Researcher: The target is a Rab-GAP TBC domain-containing protein: MLGLRSDQEVLGELVRTKAPAVGQLMDQYPGIWTLVVSRWFICLYIDILPIETVLRIWDCLFYEGSKVLFRVALTLIVHHQSEILRARSLPDVCECFKQITQGAFTLDCHTFMQKIFSEPGSLSRTTIEKLREKYRKQVEEESHQP

The starting antibody Fv, numbered sequentially along each chain, is: VH: QVQLQQSGPELVRPGASVKMSCKASGYTFTWYYMHWVKQRPGQALEWIGMILPLSGKPTLNQKFRGKATLNVDKSSNTAYMQLSSLTSEDSAVYYCARESYKDAYWGQGTTLTVSS VL: DIQMTQSPASLSASVGETVTITCRASENIDGDLTWYQQKQGKSPQLLVYNANSLAEGVPSRFSGSGSGTQFSLKINSLQPEDFGGYFCQHYLHLTVTFGGGTKLEVK

In silico complex, binder last:
Amino acid sequence: MLGLRSDQEVLGELVRTKAPAVGQLMDQYPGIWTLVVSRWFICLYIDILPIETVLRIWDCLFYEGSKVLFRVALTLIVHHQSEILRARSLPDVCECFKQITQGAFTLDCHTFMQKIFSEPGSLSRTTIEKLREKYRKQVEEESHQP
Amino acid sequence: QVQLQQSGPELVRPGASVKMSCKASGYTFTWYYMHWVKQRPGQALEWIGMILPLSGKPTLNQKFRGKATLNVDKSSNTAYMQLSSLTSEDSAVYYCARESYKDAYWGQGTTLTVSS
Amino acid sequence: DIQMTQSPASLSASVGETVTITCRASENIDGDLTWYQQKQGKSPQLLVYNANSLAEGVPSRFSGSGSGTQFSLKINSLQPEDFGGYFCQHYLHLTVTFGGGTKLEVK
């Protein structure tokens, strides 16, 4: 559970690198990544993405590990960057992140699975592990403060 | 029944400062940017900037940096804009606005007259 | 920065006519264009969002179209209450830009 909250912050850091304009927008909203993507990671995309696509993601997760969860999230965000950047309020951001998980882009599971390995670019396992440790410590410190 | 109630007209001298307010009701104040917009008589709308009450963080049009200062008071659901070093070019109607993707709500405007 | 060029600046028309107002972006903005109506002495009212979607309560005689860099607001069968100012707006990446406006006057 602590690892799940830190992974939401890890995603935020990866977005600041992969889609800097989206990162800047999301930084306006304290706690935003937890608010909009917690169910993505907690539920492993169940009831978030179309069922056939979820099953394909789970096949990759079983064989290639948790890095695929970040590939999926980054692909959704990078592909819909222009749509996200139109958000003008917290409810707009929330609605946008709900909507980008649905529709033709995610329904064609074969094409979508190809894109999660191409659109985010390289993701270093070492970088992800370093970010996980950084944000795990930060989440623990916040839990112990009154 | 979203409402934005702006403060009354202001008549000020050149070189002075003025602070105007925009009181919000009918929605969750902290979730939406509050925008400020200038309109001189017979001219186009000019975006001054915006502030998100949730963070208190303003974003200003570069043209108004040093001229306008944006603040909020979350306890009273009120946004404030201060204009400094006033000149006749600052004489205008100033609007506050709450915008979302498919909705927009504007205050009634505050008329500022800068006169010697 | 993106510039929004609106034309015409002024337009005269009679009740019952159909008019078109245009807005041009200095670069591709996809469909990120909003139209406002502003009657004299009043605050702006939202007409169209996302280039072609009517805001709630807006009469169907209004329609927006366009994408990329060229956008239009069309008003079919003008009514007396339609005379006033019209502005386009673009919002992206924490920045708002307005067009110069179009004043629609009765002939």

Modeller: All structures and effects on binding here are computed predictions, untested by experiment.

Researcher: Is this binder improved by VH E99N + VL Q89Y?

Modeller: It appears not; predicted binding worsens greatly. VH E99 forms a salt bridge with target R88, and VL Q89 hydrogen-bonds to the same arginine. Neither replacement keeps a stable contact, and the antibody docks differently, which suggests R88 is an anchor. The starting design remains the baseline.

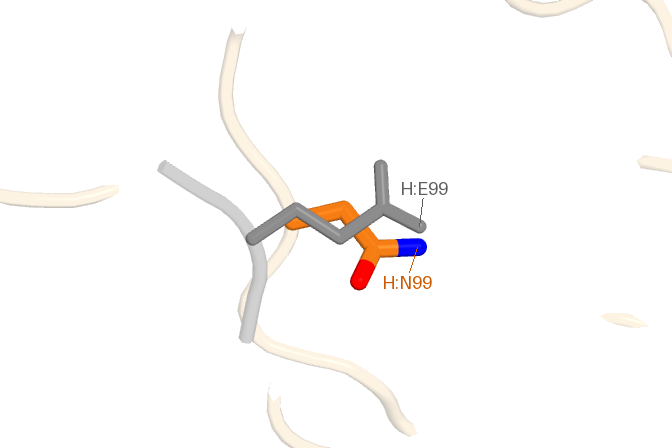
VH E99N, with the old binder overlaid on the new pose, the old side chain gray and the new orange; target residues, blue elsewhere, are too distant to draw. Only one of the repeated predictions is pictured each time, with dashes for its possible hydrogen bonds; the description keeps to bonds found in a majority of the models.

Researcher: Could VH Y101R + VL L92Y cost the binder some of its grip?

Modeller: No, the modelled grip tightens, and this becomes the baseline. VH R101 keeps the tyrosine's contacts with target R86 and D92 and adds a salt bridge to target E83. At VL 92, leucine touches only target L85, whereas the larger tyrosine also covers S82 and R86. Either change could be responsible.

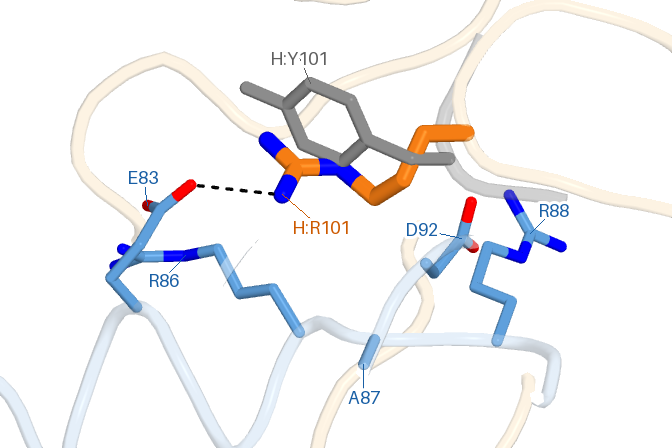
VH Y101R with target E83, R86, A87, R88 and D92.

Researcher: Does VH S100G + VL D32L sacrifice binding strength?

Modeller: No, predicted strength improves, and both join the baseline. VH 100 only grazes the target before and after. VL L32 gives up the aspartate's salt bridge to target R86 but still lies against it, plausibly along the arginine's hydrocarbon stem. Hydrogen bonds to target D92 and R88 also disappear, so the contacts don't readily explain the gain.

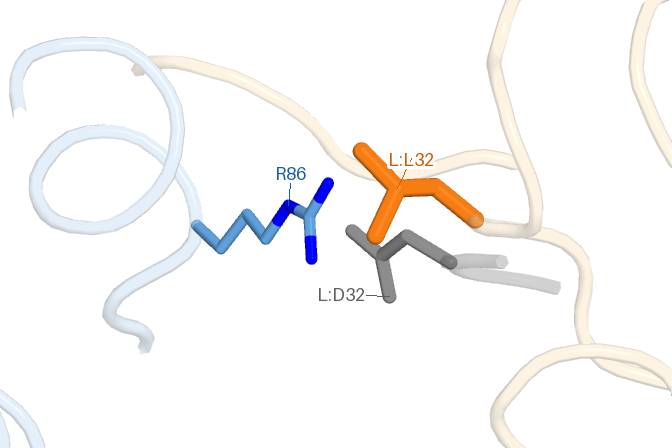
VL D32L beside target R86.

Researcher: Do VH G100R + VL L32H + VL H93D make a better binder?

Modeller: Apparently not; predicted binding worsens. VH R100 gains a salt bridge to target D92, and VL H32 a hydrogen bond to target R86. However, VL D93 loses the histidine's packing against target A21 and Q24 and its hydrogen bond to the latter. That loss may outweigh the new polar contacts.

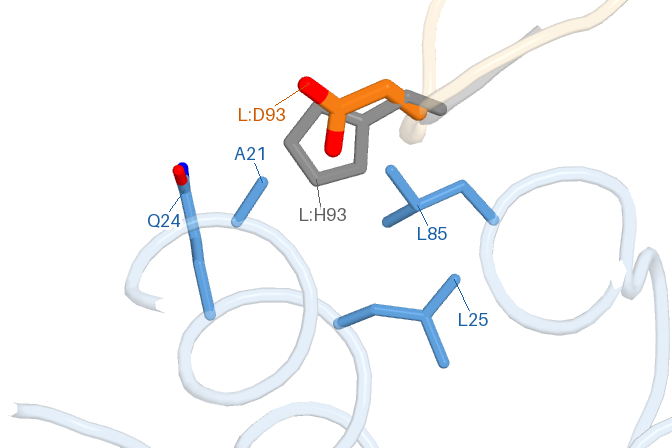
VL H93D with target A21, Q24, L25 and L85.

Researcher: Could VH M34I + VH L52M + VL T95R loosen the grip?

Modeller: No, it is predicted to tighten, and all three enter the baseline. VH M52 keeps the leucine's contact with target Y29 but not Q28, and VH L54 now also meets that tyrosine. VH 34 and VL 95 make no lasting target contact in either form. A better hydrophobic fit around target Y29 is one possible explanation.

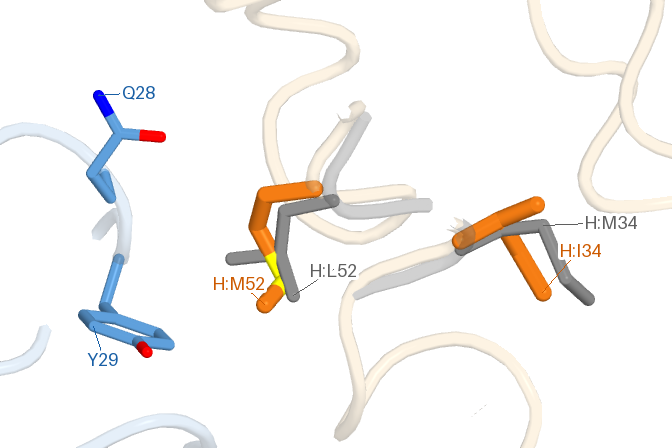
VH L52M + VH M34I, with target Q28 and Y29.

Researcher: Is strength sacrificed with VH Y32H + VH S55K?

Modeller: Yes, predicted strength falls sharply. VH H32 still reaches target S89 but loses P91, a proline well suited to tyrosine's broad ring. VH K55 rests against target Q28 and P30 without serine's hydrogen bond to the Q28 backbone, and VH Y33 loses its bond to that glutamine too.

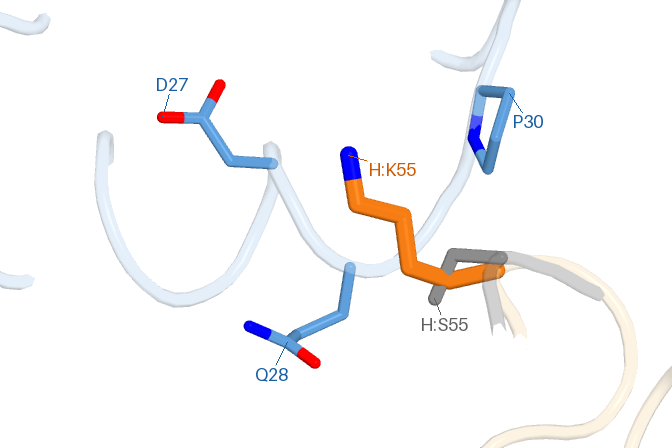
VH S55K with target D27, Q28 and P30.

Researcher: Is the baseline improved by VH Y33G + VH L54K + VH G100A?

Modeller: It appears not; modelled binding weakens. Glycine at VH 33 removes a side chain that hydrogen-bonds to target Q28 and lies against both Q28 and R88. VH K54 keeps target P30 but loses Y29, while VH A100, like glycine, only brushes target R88. Lost packing is the likely cost.

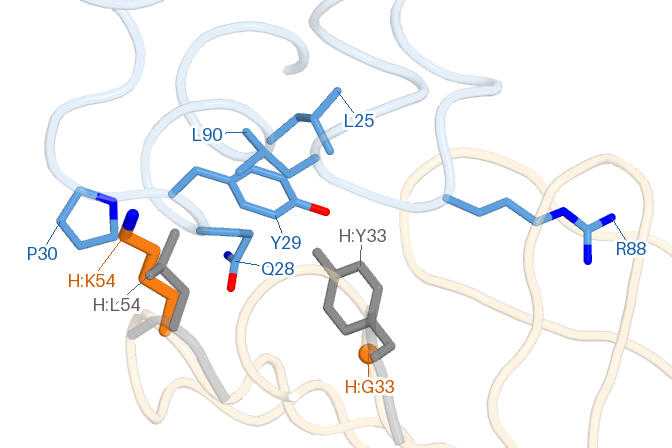
VH L54K + VH Y33G, with target residues including Q28, Y29, P30 and R88.

Researcher: Could VH Y32D + VH L54T cost some grip?

Modeller: Yes, the predicted grip loosens greatly. The original residues cover target S89 and P91, and Y29 and P30, respectively. Smaller polar side chains may suit those surfaces poorly, but the variant cannot be placed reliably, so its contacts are unknown.

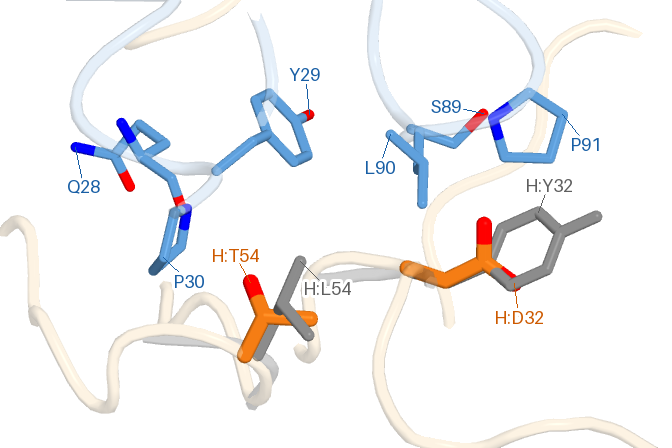
VH Y32D + VH L54T overlaid on the earlier pose, with target residues including Y29, P30, S89 and P91.

Researcher: Does VH S55Q + VL Y92D give up binding strength?

Modeller: Yes, a great deal, by prediction. VH Q55 loses serine's hydrogen bond to the target Q28 backbone and its contact with P30. VL D92 abandons the target's S82, L85 and R86 patch, and the salt bridge from VL D30 to target R86 goes too. An acid near an arginine need not pair with it.

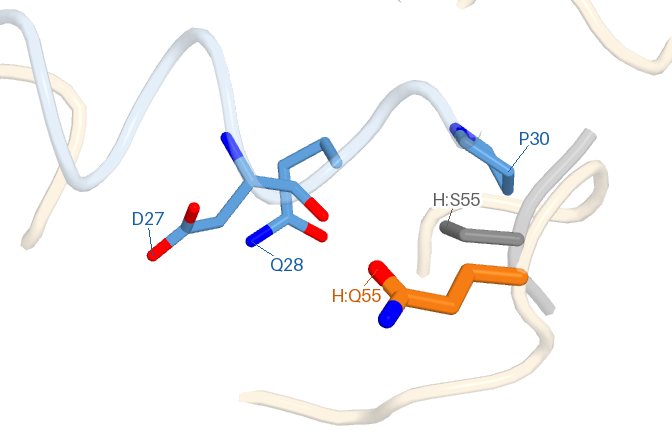
VH S55Q with target D27, Q28 and P30.

Researcher: Does VH W31Y + VL Y92H improve the binder?

Modeller: It seems not; computed binding is far worse. VH Y31 preserves tryptophan's packing against target L90 and P91 and the backbone hydrogen bond to L90. VL H92 loses tyrosine's whole patch, and neighbouring VL H93 lets go of target L85. That points toward the VL change, without isolating it.

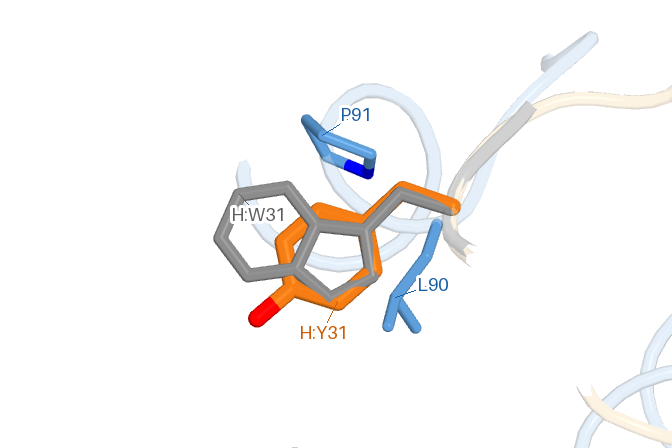
VH W31Y with target L90 and P91.

Researcher: Might VH S55F + VH R101Q + VL Y92L weaken the grip?

Modeller: Yes, the modelled grip is much looser. VH F55 touches target Y29 and P30 but forfeits the bond to the Q28 backbone, and VL L92 retains only target L85. VH Q101 engages target R86 and D92, where the baseline's arginine merely skims D92, but that apparently cannot compensate.

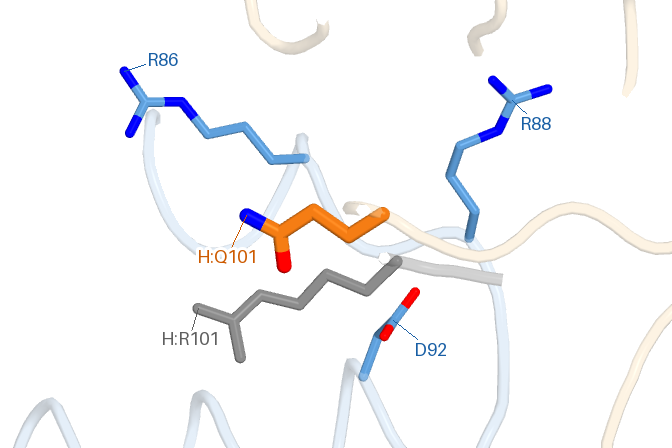
VH R101Q with target R86, R88 and D92.

Researcher: Does VH Y32R + VH E99Q + VH R101I sacrifice strength?

Modeller: Yes, predicted strength drops steeply. Neutral VH Q99 loses the salt bridge to target R88, and the antibody sits differently: VH 32 moves from target S89 and P91 to Q28 and Y29, while VH I101 meets target Q24, L25 and Q28. Both trials removing VH E99 alter the pose, suggesting its charge helps orient the binder.

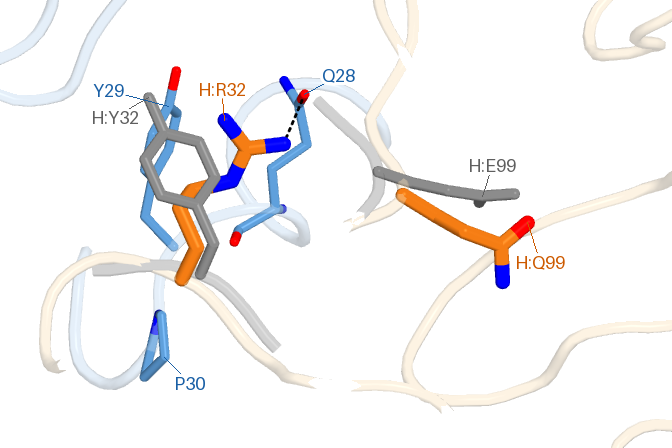
VH Y32R + VH E99Q, with the old binder overlaid on the new pose, and target Q28, Y29 and P30.

Researcher: Is binding helped by VL Y92D + VL L94T?

Modeller: Apparently not; it is predicted to be far weaker. Aspartate again loses tyrosine's contacts, and VL T94 hardly reaches target Q24, whereas leucine rests against both Q24 and Q28. Both replacements seem too short and polar for these helical surfaces.

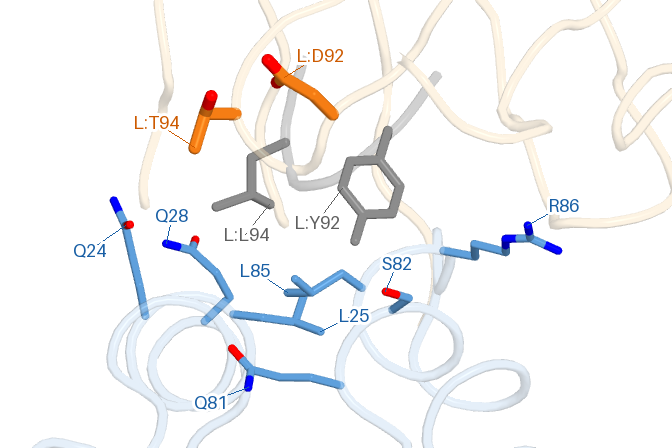
VL Y92D + VL L94T, with target residues including Q24, Q28, S82, L85 and R86.

Researcher: Could VH G100T + VL Y92L cost the binder grip?

Modeller: Yes, the expected grip loosens. VH T100 gains a backbone hydrogen bond to target R88, but VL L92 loses target S82 while keeping L85 and R86. VL Y91 also loses its bond to the target A87 backbone. Leucine seems only a partial substitute for the ring, though threonine may share the blame.

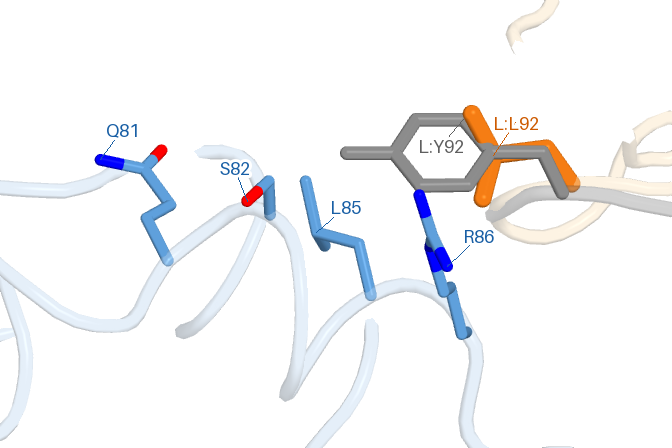
VL Y92L with target Q81, S82, L85 and R86.

Researcher: Which design comes out best?

Modeller: The baseline carrying VH M34I + L52M + S100G + Y101R and VL D32L + L92Y + T95R. It has a confidently modelled interface and is predicted to bind far better than the start: VH: QVQLQQSGPELVRPGASVKMSCKASGYTFTWYYIHWVKQRPGQALEWIGMIMPLSGKPTLNQKFRGKATLNVDKSSNTAYMQLSSLTSEDSAVYYCAREGRKDAYWGQGTTLTVSS VL: DIQMTQSPASLSASVGETVTITCRASENIDGLLTWYQQKQGKSPQLLVYNANSLAEGVPSRFSGSGSGTQFSLKINSLQPEDFGGYFCQHYYHLRVTFGGGTKLEVK

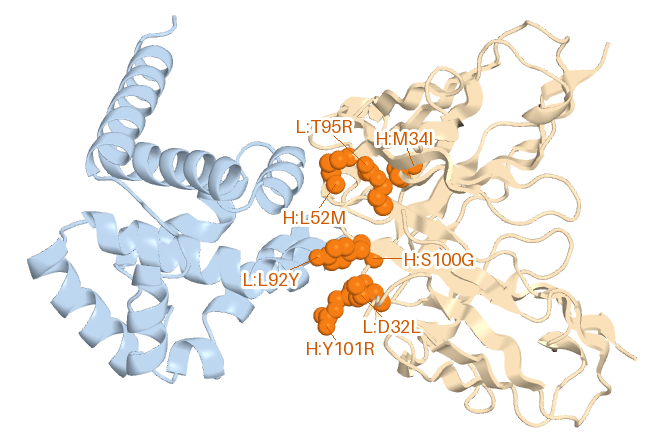
The final complex, target pale blue and binder pale orange, with side chains that differ from the start as orange spheres.

Researcher: What does this target want from a binder?

Modeller: The changes come in groups, so individual preferences are inferences. The predictions favor an acid at VH 99 for target R88, and tyrosine at VL 92 spanning target S82, L85 and R86. That last arginine pairs with VL D30 and lies against a leucine at VL 32.

They also favor aromatics at VH 31 and 32 over target S89 to P91, and tyrosines at VH 33 and VL 91 against target R88. Around target Q28 to P30, they prefer hydrophobic residues at VH 52 and 54 and a small hydrogen-bonding serine at VH 55, while VL H93 and L94 cover target Q24.

They argue against neutralizing VH 99, enlarging VH 55 or 100, and trading broad packing side chains for small or charged ones. An extra salt bridge does not guarantee better predicted binding.